An alanine-rich helix is hard to grip: its short side chains offer few hydrogen-bonding partners and little relief, so a binder must rely on closely fitted nonpolar surfaces. The site studied here, on an alpha/beta hydrolase family protein from Methylobacteriaceae, combined such a helix with a strand whose backbone was available for pairing. The binder was a nanobody. All structures and outcomes below reflect a model's predictions rather than laboratory measurements.

Target sequence: MRHELAGQRARLPPTLILHGASDRIVPISHAHAIERLLREQGTPYEIKIYEGQGHGLTGAAQFDAAARVARFLGQHLQQAPS

Starting nanobody: QVQLQESGGGLVQPGGSLRLSCAASGRTSSSDSMSWFRQAPGKEREFVAVAIRALNMTFYADSVQGRFTVSRDDAKNTVYLQMNSLKPEDTAVYYCAIFSLRHGIVTLAYWGQGTQVTVSS

Computed backbone of the complex, before any changes:
């Protein structure tokens, strides 16, 4: 456990989390741990959990994920810090 | 750090074609994904296309669907934007961006300095 993460004061950048609810390679608890950290830091984030999907997203979930990536990049990652 | 260099912009007539390149150098990963944005004078930067490695798919803005195609050359660490059937409204500075999508997480991006595309008679 990395006890220093919450104490480092470094802010995570805006983050998009896309996760299949049935992912057996990376458990959904990993997604929620990242979400918790982002909330604690006050970092903007978006999360989408795909029911019935595993580690690789397929079908409609795959298209929805791509659309969310495109929107997220346009909203939050438009400007590089100087 | 990662450096991105766009190239291939220029002046072209309506109906013409251009191919933009975005070469990445420095510390990159084979899992990195790349996208294209554009900004016309007096307008906000808008999404054009994205090639998402983790999803093995490309996604396009409605305004360019069917006319633009993204492709990638992993050996050259370069992404291309083939632009066909160009219209005056495609006139803009085109920017590429590199980002990571690993385990469903998108967190970092680097931007190039842009390349000008002008579609005019």
């Amino acid at each position: 456990m990395r006890h220093e993460l919450a104490g480092q004061r470094a802010r995570l950048p805006p983050t998009l989390i896309l996760h299949g609810a049935s992912d057996r390679i990376v458990p959904i608890s990993h997604a929620h741990a990242i979400e918790r950290l982002l909330r604690e830091q006050g970092t903007p984030y978006e999360i989408k959990i795909y029911e019935g999907q595993g580690h690789g997203l397929t079908g409609a979930a795959q298209f929805d994920a791509a659309a969310r990536v495109a929107r997220f990049l346009g909203q939050h990652l438009q400007q590089a810090p100087s | 750090q990662v450096q991105l260099q766009e190239s291939g912009g220029g002046l072209v007539q309506p109906g013409g074609s251009l191919r933009l390149s975005c070469a990445a150098s420095g510390r990159t990963s084979s899992s990195d994904s790349m996208s294209w944005f554009r900004q016309a004078p007096g307008k906000e930067r808008e999404f054009v296309a994205v090639a998402i490695r983790a999803l093995n798919m490309t996604f396009y803005a409605d305004s360019v669907q069917g006319r633009f195609t993204v492709s990638r050359d992993d050996a050259k660490n370069t992404v291309y934007l083939q632009m066909n059937s160009l219209k005056p409204e495609d006139t803009a500075v085109y920017y590429c961006a590199i980002f990571s999508l690993r385990h469903g997480i998108v967190t970092l991006a680097y931007w190039g300095q842009g390349t000008q595309v002008t579609v005019s008679s």

Numbering runs sequentially along each chain, not by an antibody scheme. At the start, the binder's CDR2 loop lay along the target's helix from Gln62 to Ala70. In CDR3, Gly104 and Val106 formed backbone hydrogen bonds with the target's Leu18 and Leu16, while framework residues Phe37, Phe47 and Trp111 covered the far end of the helix and the stretch beyond. Every replacement was made in the binder, on the best design so far.

## Mutant 1: Phe59→Ala

Phe59, in CDR2, rested on the target's Ala66, Ala67 and Ala70. By prediction, Phe59→Ala was probably a neutral change, and it was not kept. Alanine only grazed target Ala66 and Ala70, but the binder's Phe47 gained contact with target Leu73 and Gly74, which may have compensated.

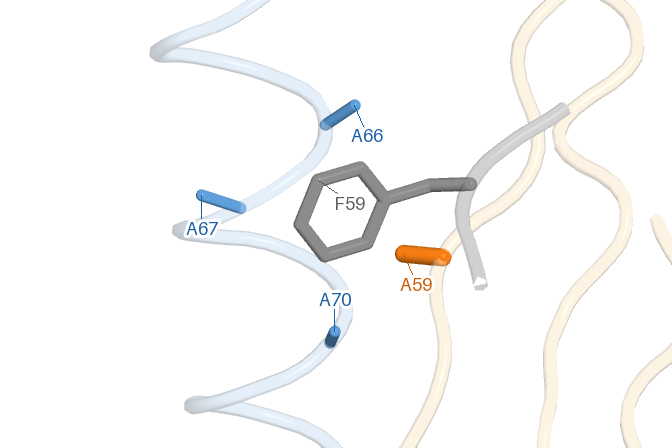
Phe59→Ala beside Ala66, Ala67 and Ala70, with the old side chain gray, the new one orange and target residues blue. Dashes in these pictures mark polar contacts in a single prediction; the text counts only contacts that most of the models share.

## Mutant 2: His103→Gly

His103, in CDR3, brushed the target's Leu18, His19, Val26 and His55. Predicted binding after His103→Gly was on par with that of the best design so far, so histidine stayed. Glycine retained only a faint contact with target His19, suggesting that the ring had contributed little.

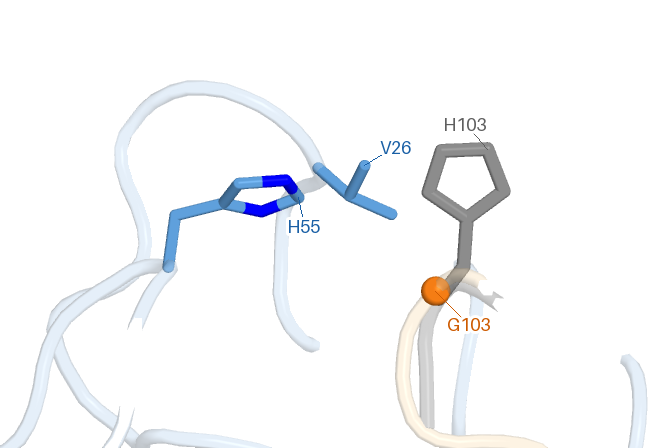
His103→Gly near the target's Val26 and His55.

## Mutant 3: Asn56→Ser

Asn56, in CDR2, had no lasting contact with the target. The predicted call on Asn56→Ser was no effect on binding, and it was set aside. Serine made no steady contact either, as might be expected when one small polar residue replaces another outside the interface.

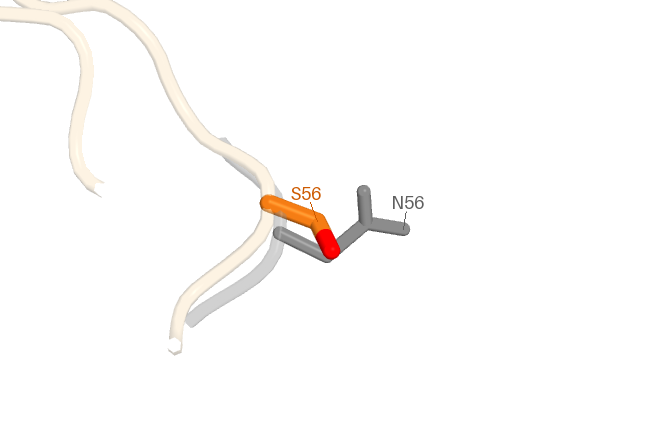
Asn56→Ser, with no target residue close enough to draw.

## Mutant 4: Ile105→Ser

Ile105, in CDR3, nestled against the target's Ile17 and Ile34. The sequence containing Ile105→Ser was predicted to bind with roughly unchanged tightness and was not adopted. It could not be placed reliably on the target, however, so this was weak evidence that the hydrophobic contact was dispensable.

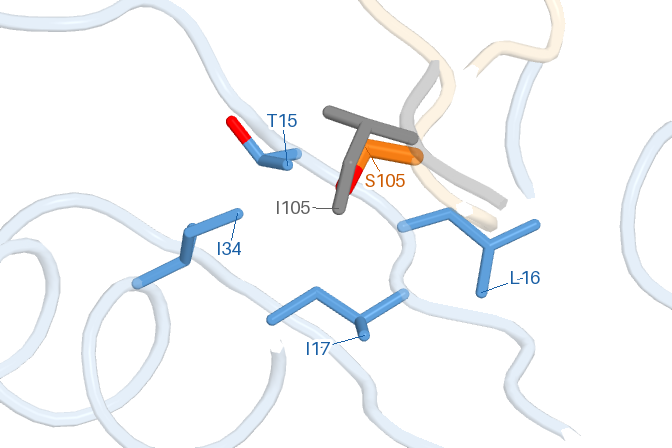
Ile105→Ser with the target's Thr15, Leu16, Ile17 and Ile34.

## Mutant 5: Met57→Ile

Met57, in CDR2, lay against the target's Gln62, Phe63 and Ala66. Compared with the best design so far, Met57→Ile produced tighter modelled binding and was carried forward. Isoleucine touched the same residues, so the contacts did not explain the gain. Its branched, less flexible side chain may have been easier to settle on a shallow surface.

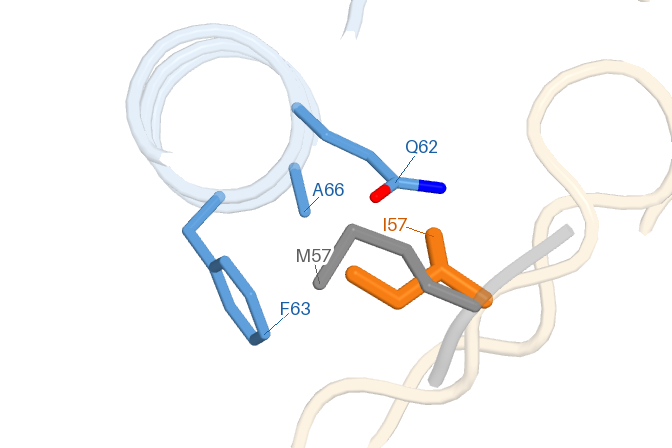
Met57→Ile against the target's Gln62, Phe63 and Ala66.

## Mutant 6: Phe59→Met + Val106→Trp

Phe59 now covered the target's Ala66 and Ala67, while Val106 paired with the backbone of target Leu16 and touched its side chain and Phe72. Following the two replacements, predicted affinity fell steeply, and both were dropped. No dependable binding arrangement emerged. Tryptophan may have crowded the strand pairing, but its effect could not be separated from methionine's.

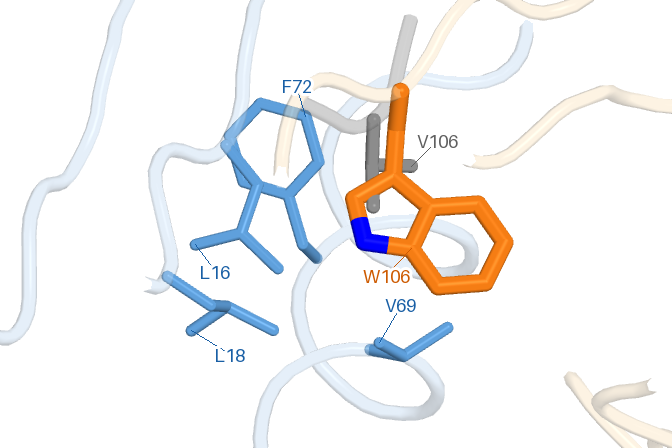
Val106→Trp among the target's Leu16, Leu18, Val69 and Phe72.

## Mutant 7: Ala109→Leu

In the best design so far, CDR3's Ala109 had no persistent target contact. Ala109→Leu was modelled as probably neutral and was not retained. Leucine also failed to engage, and new contacts from the binder's Phe37 and Leu108 to target Leu77 brought no evident benefit.

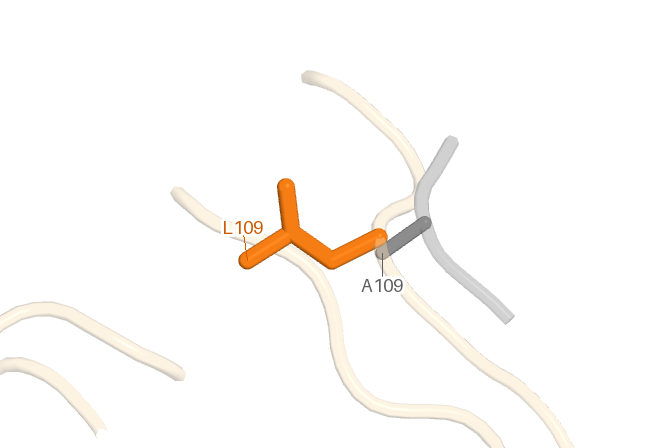
Ala109→Leu, with no target residue near enough to show.

## Mutant 8: Ser35→Arg + Leu108→Tyr

Ser35, in CDR1, just reached the target's Leu73, and Leu108, in CDR3, held no steady contact. Predicted binding after this pair was far worse than that of the best design so far, and neither was kept. The complex was too uncertain to interpret. A long, charged arginine beside a nonpolar patch was a plausible cause, though tyrosine could have contributed.

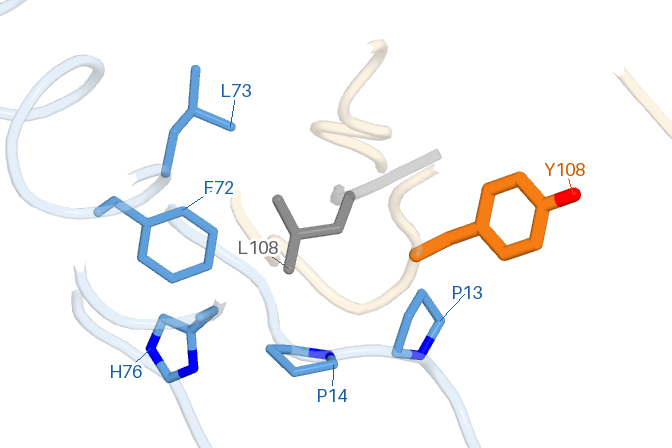
Leu108→Tyr, laid onto the earlier design's pose, near the target's Pro14, Phe72 and His76.

## Mutant 9: Leu55→Val

Leu55, in CDR2, touched the target's Ala65 and made a backbone hydrogen bond to target Gln62. The prediction for Leu55→Val was reduced binding, so leucine remained. The mutant's position on the target was unresolved. Valine, shorter and branched next to the backbone, may have fallen short of the helix or disturbed that bond.

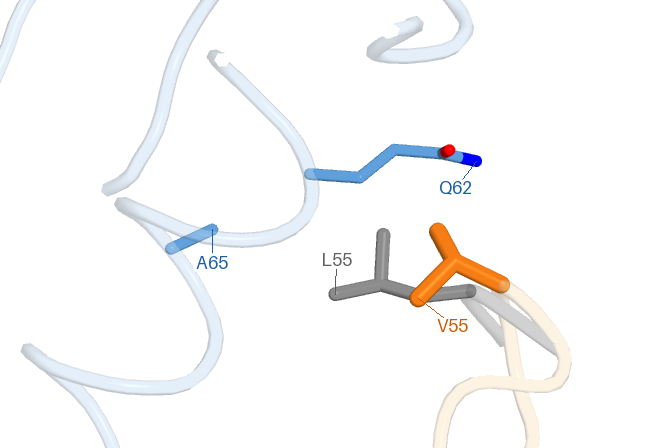
Leu55→Val beside the target's Gln62 and Ala65.

## Mutant 10: Ser35→Asp + Val106→Phe

Ser35 sat at the edge of the target's Leu73, and Val106 lay against target Leu16 and Phe72. The sequence containing both replacements was predicted to bind much more loosely and was discarded. It gave no trustworthy pose. As in mutants 6 and 8, an aromatic ring at 106 or a charge at 35 was suspect, but neither was isolated here.

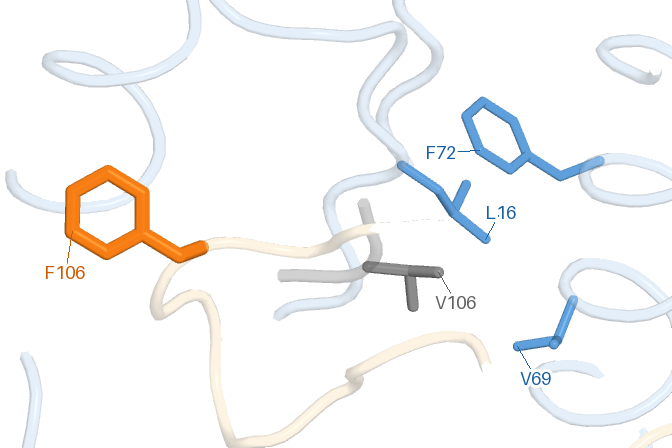
Val106→Phe, overlaid on the earlier design's pose, with the target's Leu16, Val69 and Phe72.

## Mutant 11: Phe59→Val

Phe59 still lay over the target's Ala66 and Ala67. Against the best design so far, Phe59→Val produced looser predicted binding and was rejected. Its contacts could not be assigned with confidence. Since alanine had been tolerated in the starting design, lost bulk alone was an unlikely explanation; valine's branched shape may have fitted poorly.

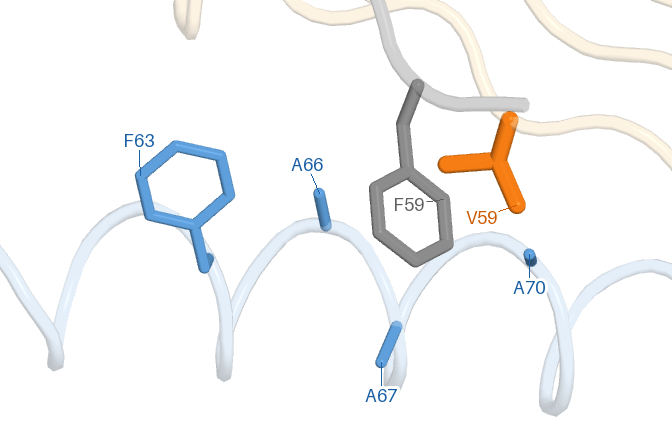
Phe59→Val facing the target's Phe63, Ala66, Ala67 and Ala70.

## Mutant 12: Leu108→Pro

Leu108 had no consistent partner on the target. Computed affinity increased following Leu108→Pro, making this the best design so far. Proline tucked against the target's Pro14, Phe72, His76 and Gln78, and the binder's Ala109 and Tyr110 gained hydrogen bonds to Gln78, the former backbone to backbone. Proline's ring restricts the main chain, and it probably held CDR3 in a shape suited to this surface.

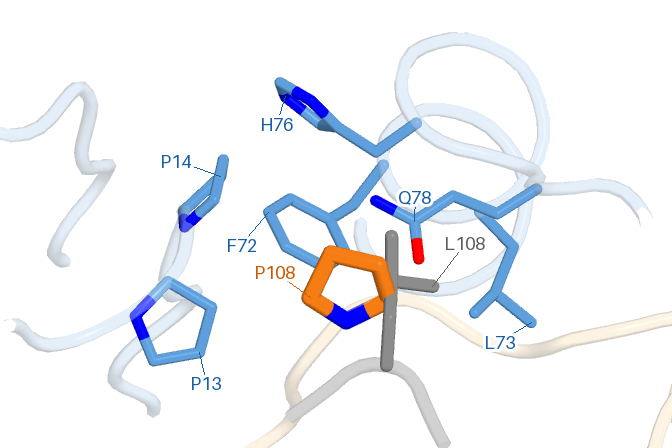
Leu108→Pro with the target's Pro14, Phe72, His76 and Gln78.

## Mutant 13: Ile57→Met

Ile57 contacted the target's Gln62, Phe63 and Ala66. The reversion Ile57→Met was, by prediction, probably a far worse binder, and isoleucine stayed. Methionine lost target Ala66. Farther away, the binder's Pro108 left target Phe72 and His76, and Ala109 lost its backbone bond to target Gln78. The fit at 57 apparently influenced how the whole binder sat.

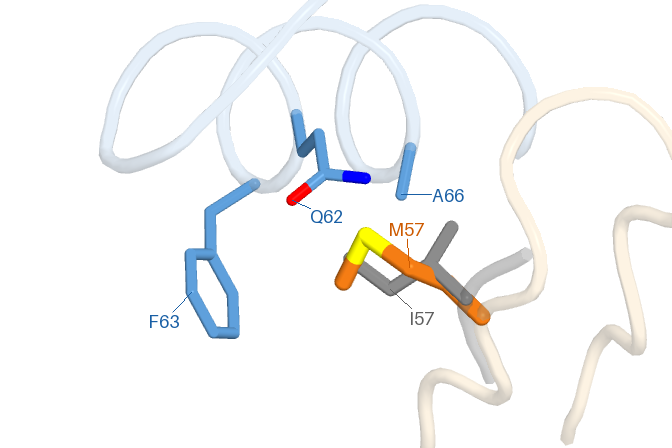
Ile57→Met beside the target's Gln62, Phe63 and Ala66.

## Mutant 14: His103→Trp

His103 lightly touched the target's His19, Val26 and His30. Modelled binding after His103→Trp was much worse than that of the best design so far, so it was abandoned. Tryptophan merely skimmed target His19, and the binder's Tyr110 lost its hydrogen bond to target Gln78. Given the earlier result with glycine, this position seemed to tolerate losing bulk better than gaining it.

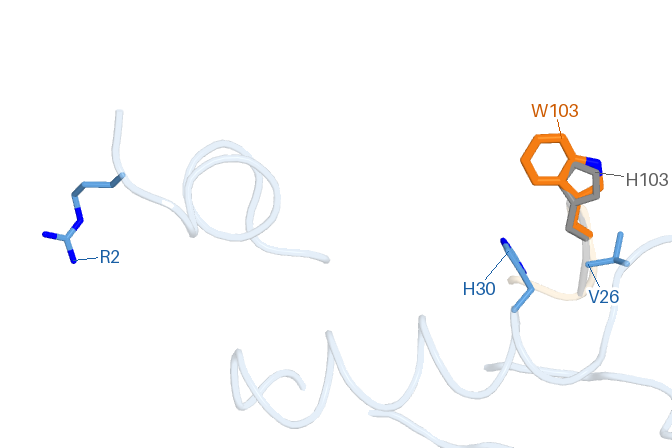
His103→Trp near the target's Arg2, Val26 and His30.

## Mutant 15: Phe59→Tyr + Leu101→Trp

Phe59 spanned the target's Ala66, Ala67 and Ala70, while Leu101, in CDR3, scarcely reached target Leu18. The predicted call was enhanced binding, and both replacements went forward. Tyrosine covered the same alanines, and tryptophan bridged Leu18 on the target's strand and Val69 on its helix, although the binder's Ile52 and Ile57 gave up some helix contacts. The added nonpolar packing was a plausible benefit, but neither replacement was tested alone.

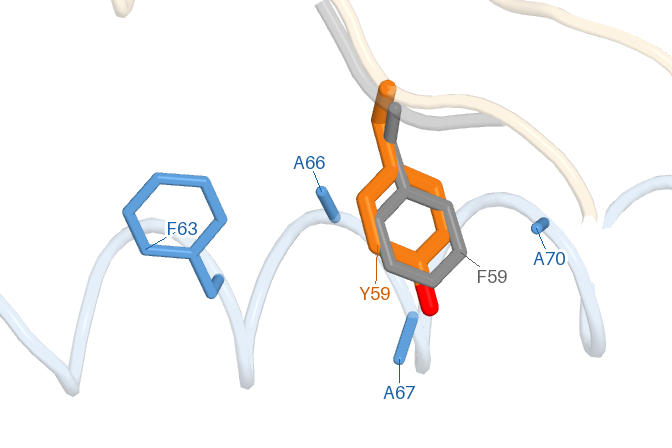
Phe59→Tyr over the target's Phe63, Ala66, Ala67 and Ala70.

## Mutant 16: Ser35→Glu

Ser35 remained in marginal contact with the target's Leu73. The sequence containing Ser35→Glu was expected to bind far more loosely and was not kept. The binder adopted a different pose, with glutamate hydrogen-bonded to target His30. Burying a charge near Leu73 was probably too costly, a reading consistent with the arginine and aspartate mutants.

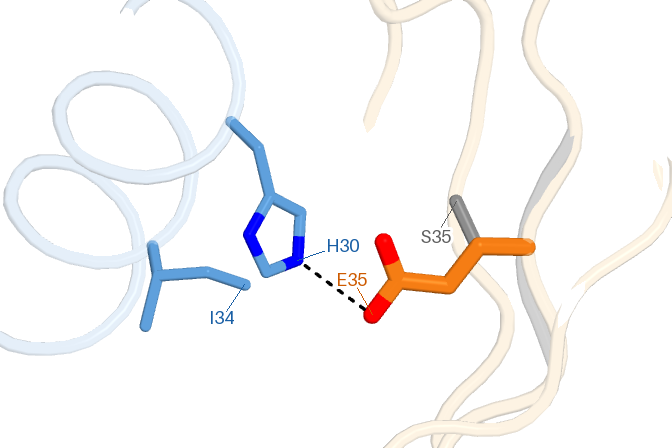
Ser35→Glu, with the old binder laid onto the new pose, near the target's His30 and Ile34.

## Mutant 17: Phe99→Trp + Thr107→Glu

In CDR3, Phe99 pressed on the target's Val69 and Leu73, and Thr107 on target Pro13. Relative to the best design so far, the pair produced much looser computed binding and was dropped. No reliable complex was obtained. Either a larger ring in an already occupied space or a charge beside proline could have been responsible.

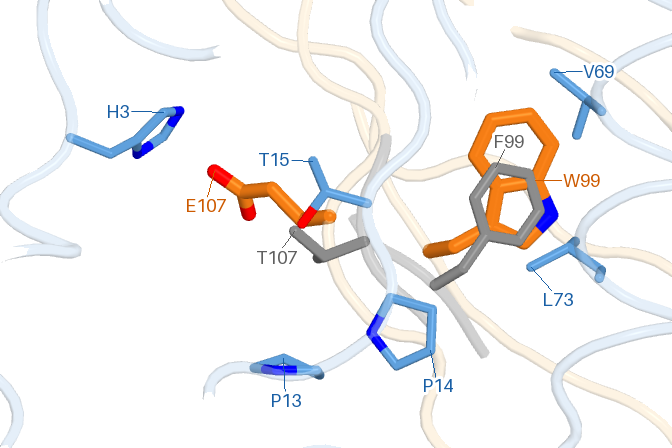
Phe99→Trp + Thr107→Glu with the target's Pro13, Pro14, Thr15, Val69 and Leu73.

## Mutant 18: Tyr59→Leu

Tyr59 lay across the target's Ala66, Ala67 and Ala70. Predicted affinity decreased sharply following Tyr59→Leu, so tyrosine was retained. Leucine no longer reached target Ala70, and new contacts from the binder's Ile52 and Trp101 did not compensate. A flat ring seemed to suit this surface better than a mid-sized aliphatic group, though lost reach alone could not account for the earlier tolerance of alanine.

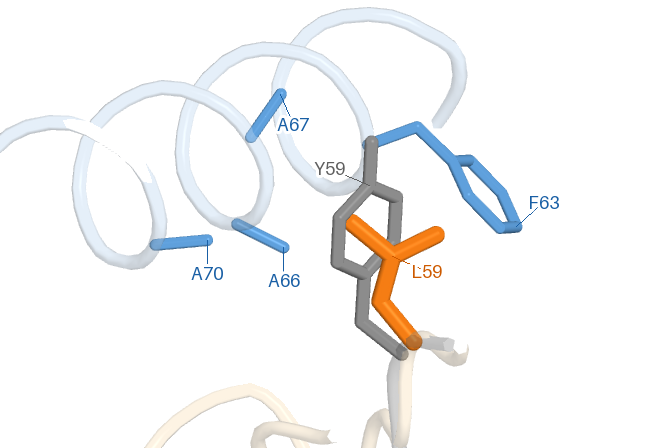
Tyr59→Leu opposite the target's Phe63, Ala66, Ala67 and Ala70.

## Mutant 19: Ala109→Leu

Ala109 now grazed the target's Leu77 and Gln78. In this setting, Ala109→Leu was modelled as probably a better binder and was kept. Leucine's contacts remained just as faint. The binder's Val106 gained target Val69, while Phe37 and Trp111 each lost an interaction, so the contacts offered no clear explanation. The contrast with mutant 7 suggested that the effect depended on the replacements adopted in between.

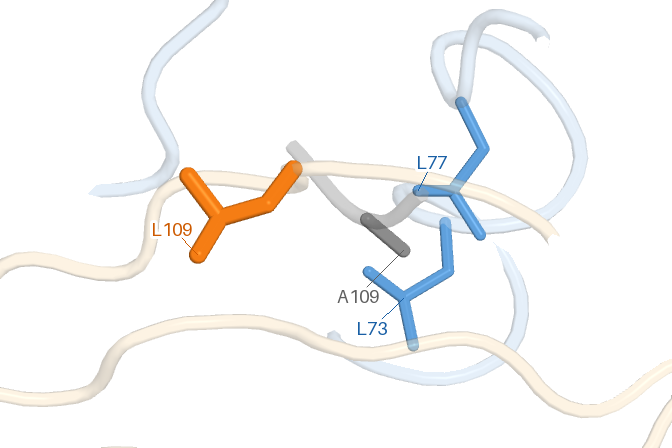
Ala109→Leu near the target's Leu73 and Leu77.

## What the predictions favored

The best design overall carried Met57→Ile + Phe59→Tyr + Leu101→Trp + Leu108→Pro + Ala109→Leu. It was predicted to bind far better than the starting nanobody, with a confidently modelled interface.

Final nanobody: QVQLQESGGGLVQPGGSLRLSCAASGRTSSSDSMSWFRQAPGKEREFVAVAIRALNITYYADSVQGRFTVSRDDAKNTVYLQMNSLKPEDTAVYYCAIFSWRHGIVTPLYWGQGTQVTVSS

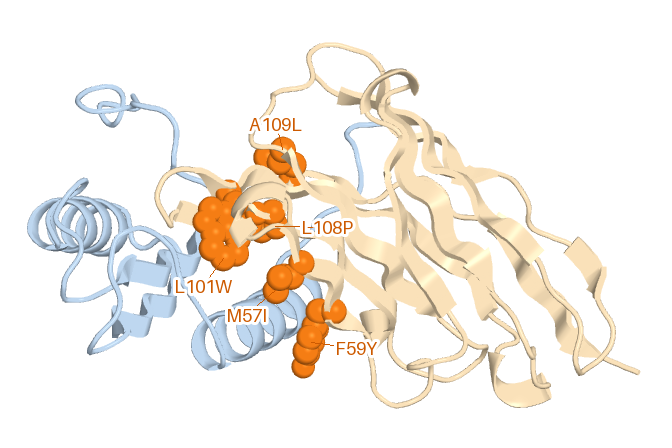
The whole final complex, with the target pale blue, the binder pale orange and side chains that differ from the start as orange spheres.

Along the target's helix, the predictions favored closely fitted, largely nonpolar side chains: leucine at binder position 55, isoleucine at 57 and an aromatic ring at 59. The binder's Phe37, Phe47 and Phe99 covered the helix from Val69 to Gly74, and Trp101, adopted together with Tyr59, linked helix and strand.

At the target's strand, the favored design preserved backbone pairing through Gly104 and Val106, with Ile105 on target Ile17 and Ile34. Near the helix's end, the predictions preferred a rigid proline at 108 and, in the later design, leucine at 109, while the binder's Tyr110 and Trp111 held the target's tail.

They argued against charge at binder position 35, tryptophan at 103, methionine at 57, valine at 55, and valine or leucine at 59. Aromatic rings at 106, tryptophan at 99 and glutamate at 107 also warranted caution, although each was tested only alongside another replacement.